# Side-chain replacements in a minibinder against a DUF721 domain-containing protein

The starting design was an 86-residue minibinder that laid its fourth strand alongside a strand of the target, a DUF721 domain-containing protein from Gammaproteobacteria.

Target sequence: MAVEFNRVKEGEFLRLLKTRAINKVIANQSTERNKFHVIAIIANTQTAFTVRHGRVDELRTWRLDQLAALLNKHGVTRFDVQMRGYSDSKK

Starting binder sequence: DSDFERYGMRLVFERIETDKDGNVRIHLIFEFKNGEKAEFRFLIPKDGLMVIFTIELPGGVDSSNAINKAFEIVDEVLEERKKAAQ

Predicted structure:
């Protein structure tokens, strides 16, 4: 089964962090090396939330230190990060 | 001139290991002046293009410098791996 992704504005995402049982929070690297999307996976479900901009349905990004500060402010002090590795196996 | 005076934190634990399957694991712990700690656990898979890690940060402490220092260490490991693969 696939995880269902829901794009919400930042305020709703922060409300969900406060009100829902969260299994995992993931910072996933964007197309920019220094910028990350945030994903929260709801416990015991196949439902995930991520943050979009208010007027444009594009995923919001942060520098990792900014995202960590935001999450910490809302009680999330532990999260996973996924970023592109370094592979020299291709020419 | 210590990292405490310069950055308000210092690296107090560092372990870099390659496991039997070729995955590199990096474990870092930083200590802040208030005695609280930030913990980073990195996994660089042998066959993967992704770096995966878990961050655990103290509440109410600016962890920006610890995050930046941790990334410098990861970047050094990745660069060494790239050179060794040439």
């Amino acid at each position: 089964m696939a995880v269902e992704f829901n794009r919400v504005k930042e305020g709703e995402f922060l409300r969900l962090l406060k009100t829902r049982a969260i299994n995992k929070v993931i910072a996933n690297q964007s197309t920019e090396r220094n910028k990350f999307h945030v994903i929260a996976i709801i416990a015991n479900t196949q439902t995930a939330f991520t943050v979009r901009h208010g007027r444009v349905d594009e995923l919001r990004t942060w520098r990792l230190d900014q995202l960590a500060a935001l999450l910490n402010k809302h009680g999330v002090t532990r999260f996973d990060v996924q970023m592109r590795g370094y592979s020299d196996s291709k020419k | 001139d210590s990292d405490f005076e310069r950055y308000g934190m210092r690296l107090v634990f560092e372990r870099i290991e390659t496991d039997k399957d070729g995955n590199v694991r990096i474990h870092l712990i930083f200590e802040f002046k208030n005695g609280e700690k930030a913990e980073f656990r990195f996994l660089i898979p042998k066959d993967g293009l992704m770096v995966i890690f878990t961050i655990e940060l103290p509440g109410g402490v600016d962890s920006s410098n610890a995050i930046n220092k941790a990334f410098e260490i990861v970047d050094e490991v990745l660069e060494e791996r790239k050179k060794a693969a040439q």

Binder Leu49, Val51, Phe53, Ile55 and Leu57 formed a ladder of backbone hydrogen bonds with target Gly85, Met83, Val81, Phe79 and Thr77, respectively. The binder's second helix rested against target Leu64, Asp65, Met83 and Tyr86. All structures and outcomes described here are computed predictions, and none has been tested experimentally.

## V51W

The V51W variant was predicted to be inconsequential for binding. Binder Val51, in the fourth strand, lay against target Met83 and hydrogen-bonded to its backbone. Tryptophan did both and also reached target Gly85 and Tyr86, while binder Phe53 lost contact with target Leu64. Gain and loss may have offset each other, and the starting design remained the running best.

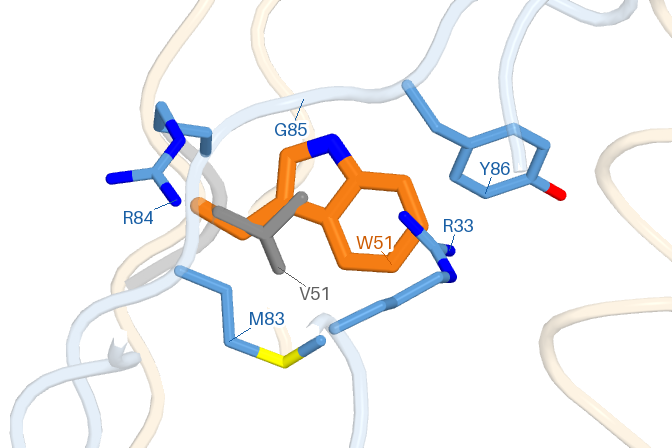
V51W near target Met83, Gly85 and Tyr86, with the old side chain in gray, the new one in orange and target residues in blue. These views use one predicted model apiece and draw its polar contacts as dashes; the description keeps to bonds found in a majority of the models.

## V51I

With V51I, the binder was predicted to hold the target about as firmly. Isoleucine kept the backbone bond but traded packing against target Met83 for Gly85 and Tyr86, and binder Asp75 also met Tyr86. This rearrangement brought no clear advantage, so valine stayed.

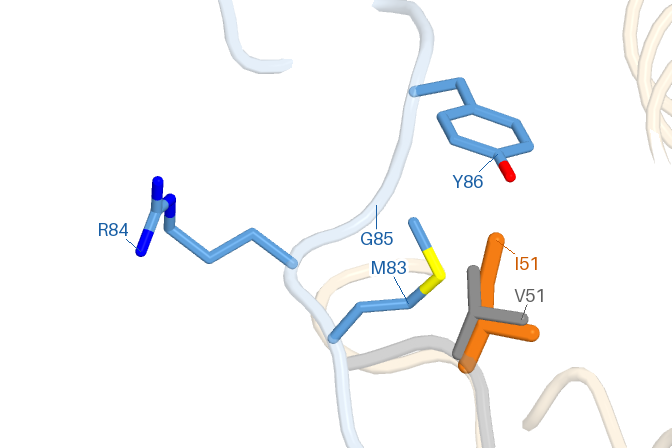
V51I beside target Met83, Arg84, Gly85 and Tyr86.

## F53D

The F53D replacement was computed to be strongly destabilizing for binding. From the middle of the fourth strand, binder Phe53 had contacted target Leu64, Val81 and Met83. The variant could not be placed reliably on the target, so its contacts were unknown. A likely cause was the cost of stripping water from a charged carboxylate beside three nonpolar side chains. It was set aside.

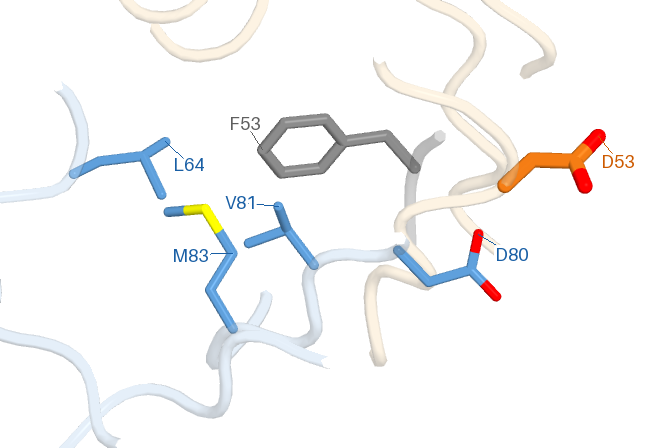
F53D laid onto the earlier design's pose, near target Leu64, Val81 and Met83.

## G59K

G59K was expected to strengthen the complex, and it became the running best. Like glycine, lysine in this binder loop only grazed target Asn72 and Thr77. Elsewhere, binder Phe53 lost its contact with target Leu64. These contacts did not explain the gain.

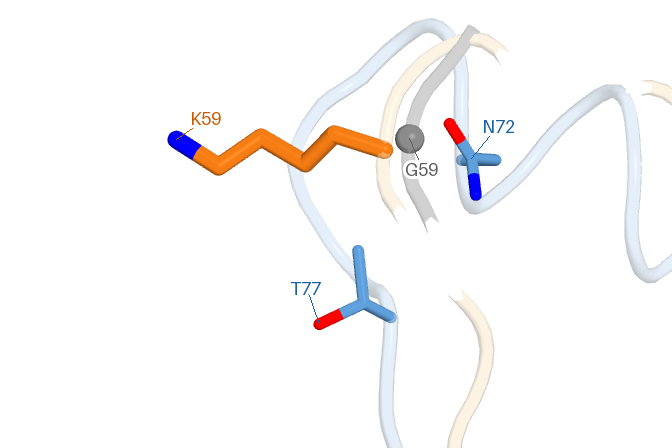
G59K near target Asn72 and Thr77.

## E56I

Judged against the running best, E56I conferred no appreciable change in predicted binding and was not kept. Binder Glu56, in the fourth strand, had formed a salt bridge with target Arg78, whereas isoleucine simply leaned on that residue. Binder Met50 also parted from target Gln82 and Met83, and binder Lys82 from target Tyr86. Nonpolar contact with the arginine may have compensated for the missing charge pair.

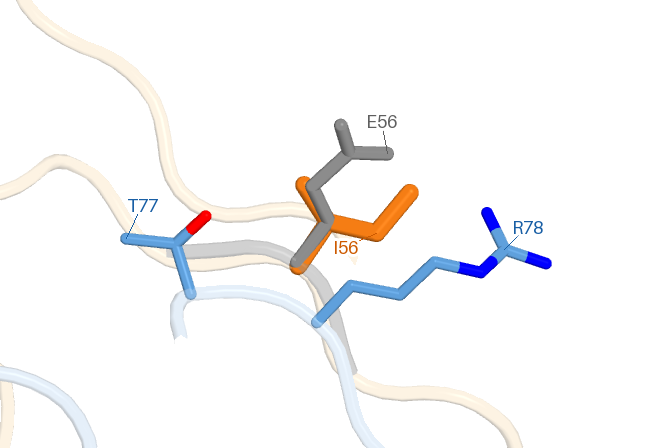
E56I beside target Thr77 and Arg78.

## L57R

With L57R in place, predicted binding fell. Binder Leu57, just past the fourth strand, shared a backbone hydrogen bond with target Thr77. Arginine preserved it, added hydrogen bonds to the backbone of target Ala68, Val76 and Thr77, and pressed against Ala68, Asn72, Thr77 and Phe79. Partly burying its charge may have cost more than these contacts returned. Leucine was retained.

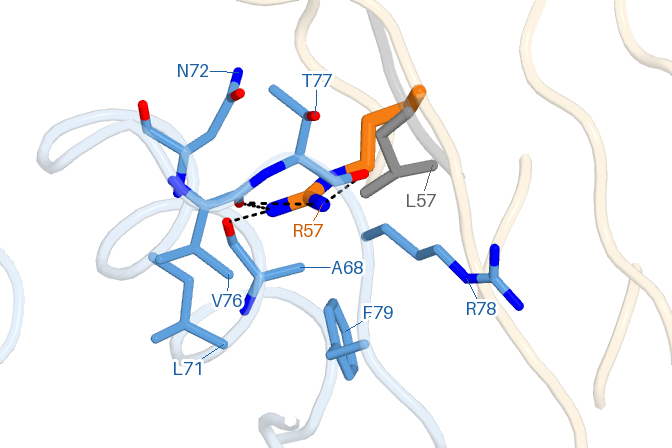
L57R among target Ala68, Asn72, Val76, Thr77 and Phe79.

## V51L

The computed effect of V51L on binding was inconsequential. Leucine reproduced both the backbone bond and the packing that valine made with target Met83, so its extra carbon apparently added little. The G59K design remained the running best.

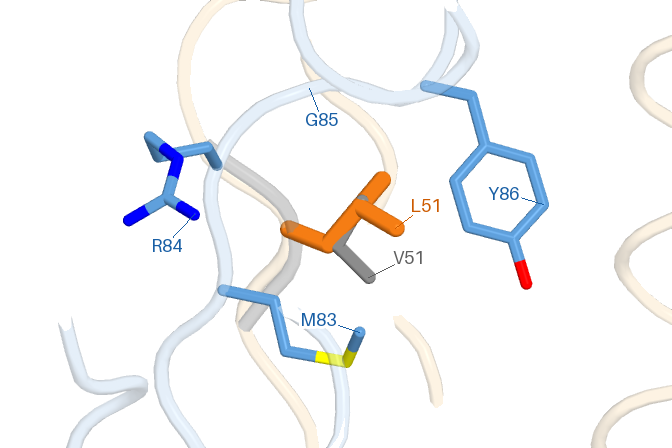
V51L alongside target Met83, Arg84, Gly85 and Tyr86.

## K59R

With K59R, the modelled binder held the target about as firmly as before. Arginine preserved the loop's positive charge and brushed target Gly75 as well as Asn72 and Thr77. Such glancing contact probably contributed little, and lysine stayed.

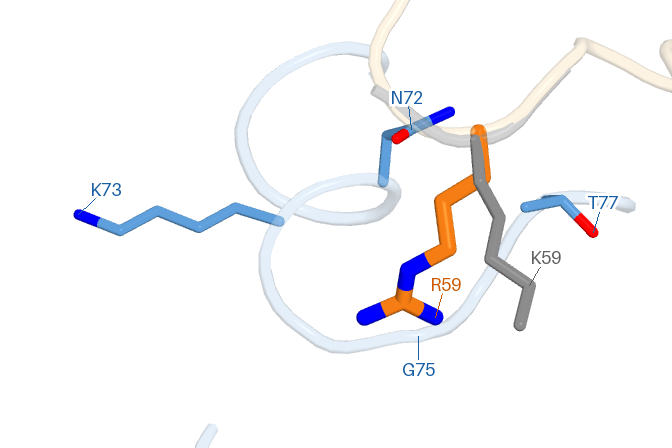
K59R near target Asn72, Lys73, Gly75 and Thr77.

## K59I

The K59I replacement was predicted to be neutral for binding and was not adopted. Isoleucine settled against target Gly75 and Thr77 more closely than lysine had, while binder Met50 lost contact with target Gln82 and Met83. The result suggested that this loop position did not require a positive charge.

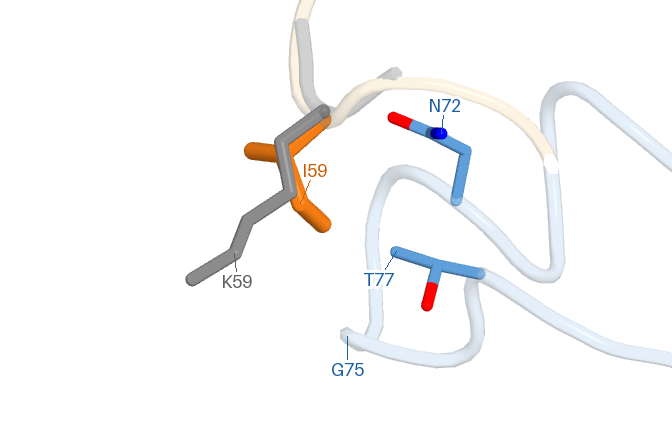
K59I near target Asn72, Gly75 and Thr77.

## R81M

R81M was expected to strengthen the complex with the target. Binder Arg81, in the second helix, had made no consistent contact, whereas methionine rested against target Tyr86. A flexible, sulfur-containing side chain suits an aromatic ring, which plausibly accounted for the gain. G59K/R81M became the running best.

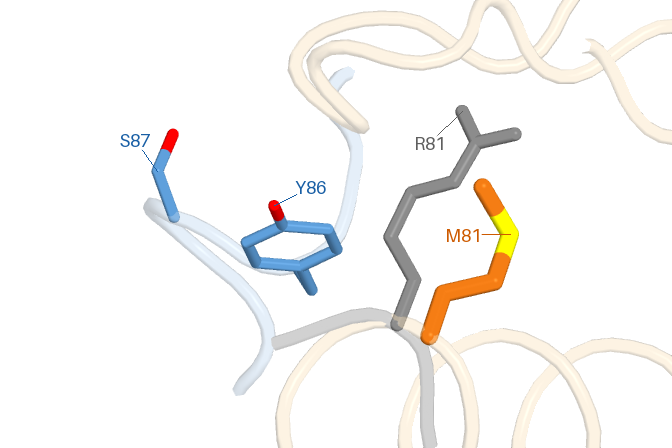
R81M beside target Tyr86 and Ser87.

## I55V

Compared with the running best, I55V left predicted binding essentially unchanged. One carbon shorter, valine kept this strand position's backbone bond and packing with target Phe79 but no longer reached target Val81. That contact appeared dispensable, although isoleucine was retained.

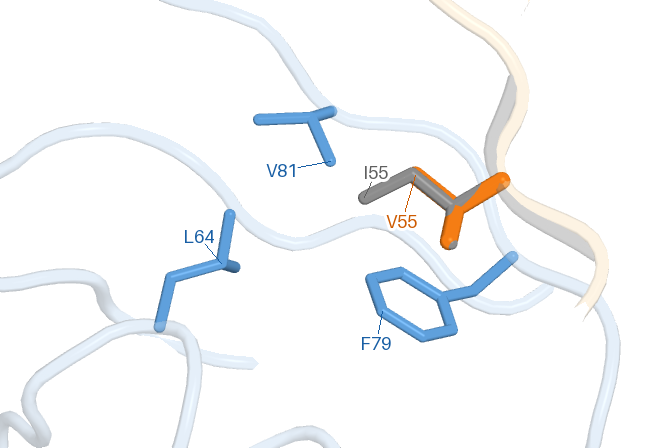
I55V near target Leu64, Phe79 and Val81.

## F53G

With F53G in place, predicted binding rose sharply. Glycine gave up the ring's packing in the patch formed by target Leu64, Val81 and Met83 but kept the backbone bond to Val81. Binder Phe42, in the third strand, now reached target Val81, and binder Asp47 gained a backbone hydrogen bond to target Ser87.

The bulky ring may have prevented the partners from settling together. Glycine would have removed that obstacle without introducing a charge, as aspartate had. F53G/G59K/R81M became the running best.

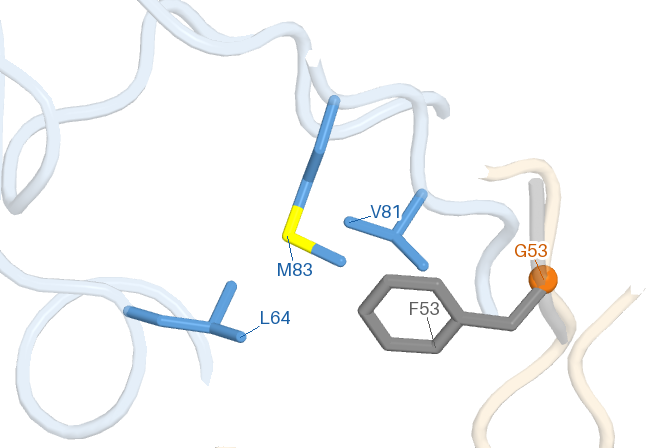
F53G facing target Leu64, Val81 and Met83.

## V51W on F53G/G59K/R81M

In this background, V51W was predicted to be detrimental to binding. Tryptophan kept valine's contacts with target Met83 and added a hydrogen bond to the backbone of target Arg84. However, binder Asp47 lost its bond to target Ser87, and binder Gly48 lost those to target Tyr86 and Ser87. The large ring, tolerated in the starting design, seemed now to disturb the neighbouring loop. Valine stayed.

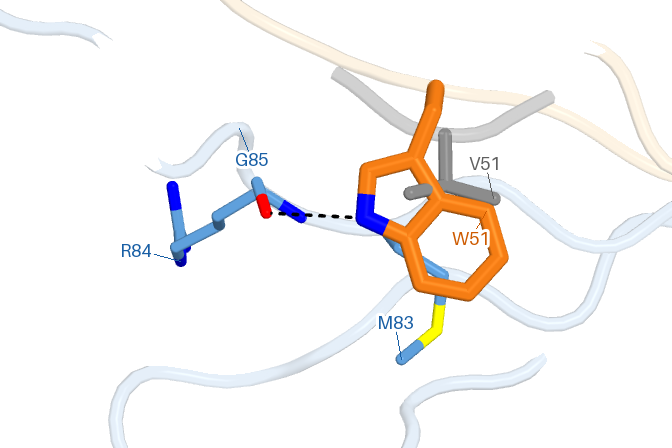
V51W beside target Met83, Arg84 and Gly85.

## D47T

With D47T, the binder was expected to hold the target about as firmly. This loop residue's backbone hydrogen bond shifted from target Ser87 to Tyr86. Binder Lys46 and Ala85 lost their contacts with target Tyr86, and binder Gly48 its bond to target Ser87. The loop apparently tolerated some rearrangement, but the replacement was not carried forward.

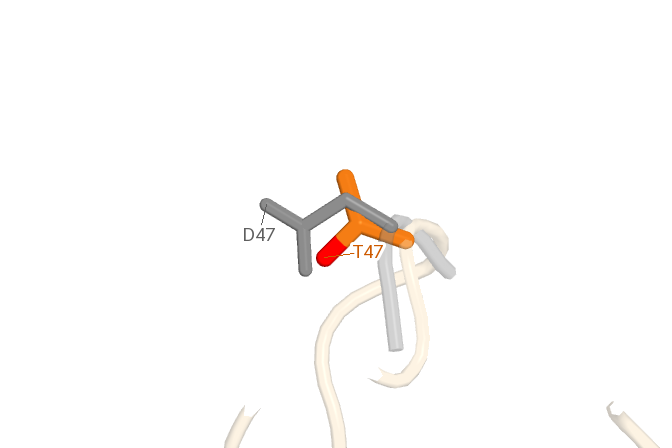
D47T, with no target residue close enough to be drawn.

## V51I on F53G/G59K/R81M

The V51I replacement was again computed to be neutral for binding and was not kept. Isoleucine retained both contacts with target Met83 and also touched Gly85. Binder Lys46 lost its bond to target Tyr86, and binder Asp47 and Gly48 lost theirs to target Ser87. Unlike tryptophan, isoleucine spared the bond from binder Gly48 to target Tyr86, which may explain the difference.

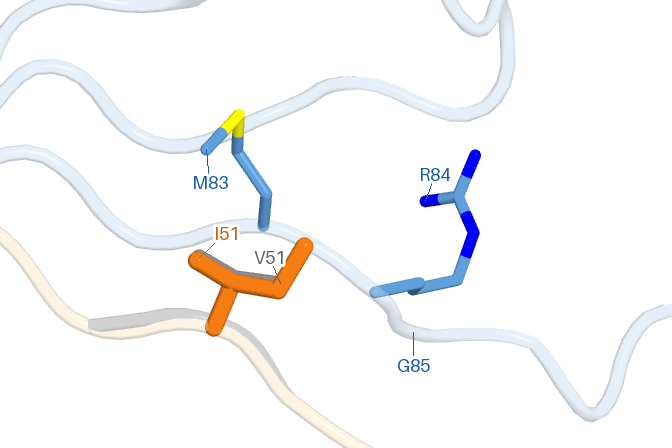
V51I beside target Met83, Arg84 and Gly85.

## E56D

E56D was expected to leave the strength of the complex about the same. Although shorter, aspartate maintained both the packing and the salt bridge that glutamate made with target Arg78, perhaps because the flexible arginine could adjust. Glutamate was retained.

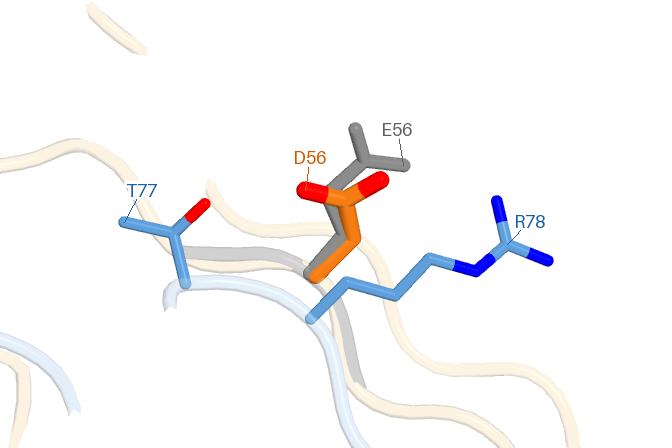
E56D beside target Thr77 and Arg78.

## F53G/G59K/R81M and the target's preferences

The best design overall carried F53G/G59K/R81M. Its interface was modelled with confidence, and it was predicted to bind far better than the starting design.

Final binder sequence: DSDFERYGMRLVFERIETDKDGNVRIHLIFEFKNGEKAEFRFLIPKDGLMVIGTIELPKGVDSSNAINKAFEIVDEVLEEMKKAAQ

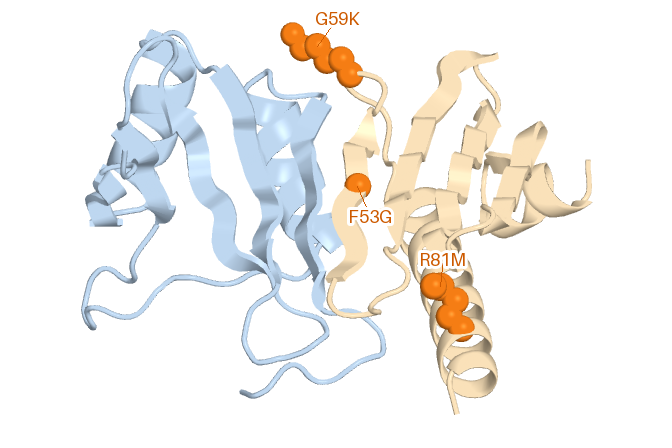
The whole final complex, with the target in pale blue, the binder in pale orange and the side chains that differ from the start as orange spheres.

The predictions favored a binder that paired its backbone with the target from Thr77 to Gly85, through binder positions 49, 51, 53, 55 and 57, with Gly48 extending the pairing to target Tyr86 and Ser87. Glycine was much the best residue tried at binder position 53, apparently by letting binder Phe42 reach target Val81. Modest aliphatic side chains sufficed at binder positions 51 and 55, and position 56 accepted either acidic residue or isoleucine opposite target Arg78.

Along the binder's second helix, Ile67 and Phe71 covered target Leu64 and Met83, and Asp75 paired with target Arg33. Methionine was preferred to arginine at binder position 81, where it joined binder Leu78, Lys82 and Ala85 around target Tyr86. At binder position 59, lysine was favored over glycine, and arginine or isoleucine did about as well as lysine.

The predictions disfavored aspartate at binder position 53, arginine at 57 and, in the final background, tryptophan at 51. Together these results argued for keeping charge away from the target's nonpolar surfaces and avoiding bulk that disturbs backbone pairing, even where a larger side chain adds contacts.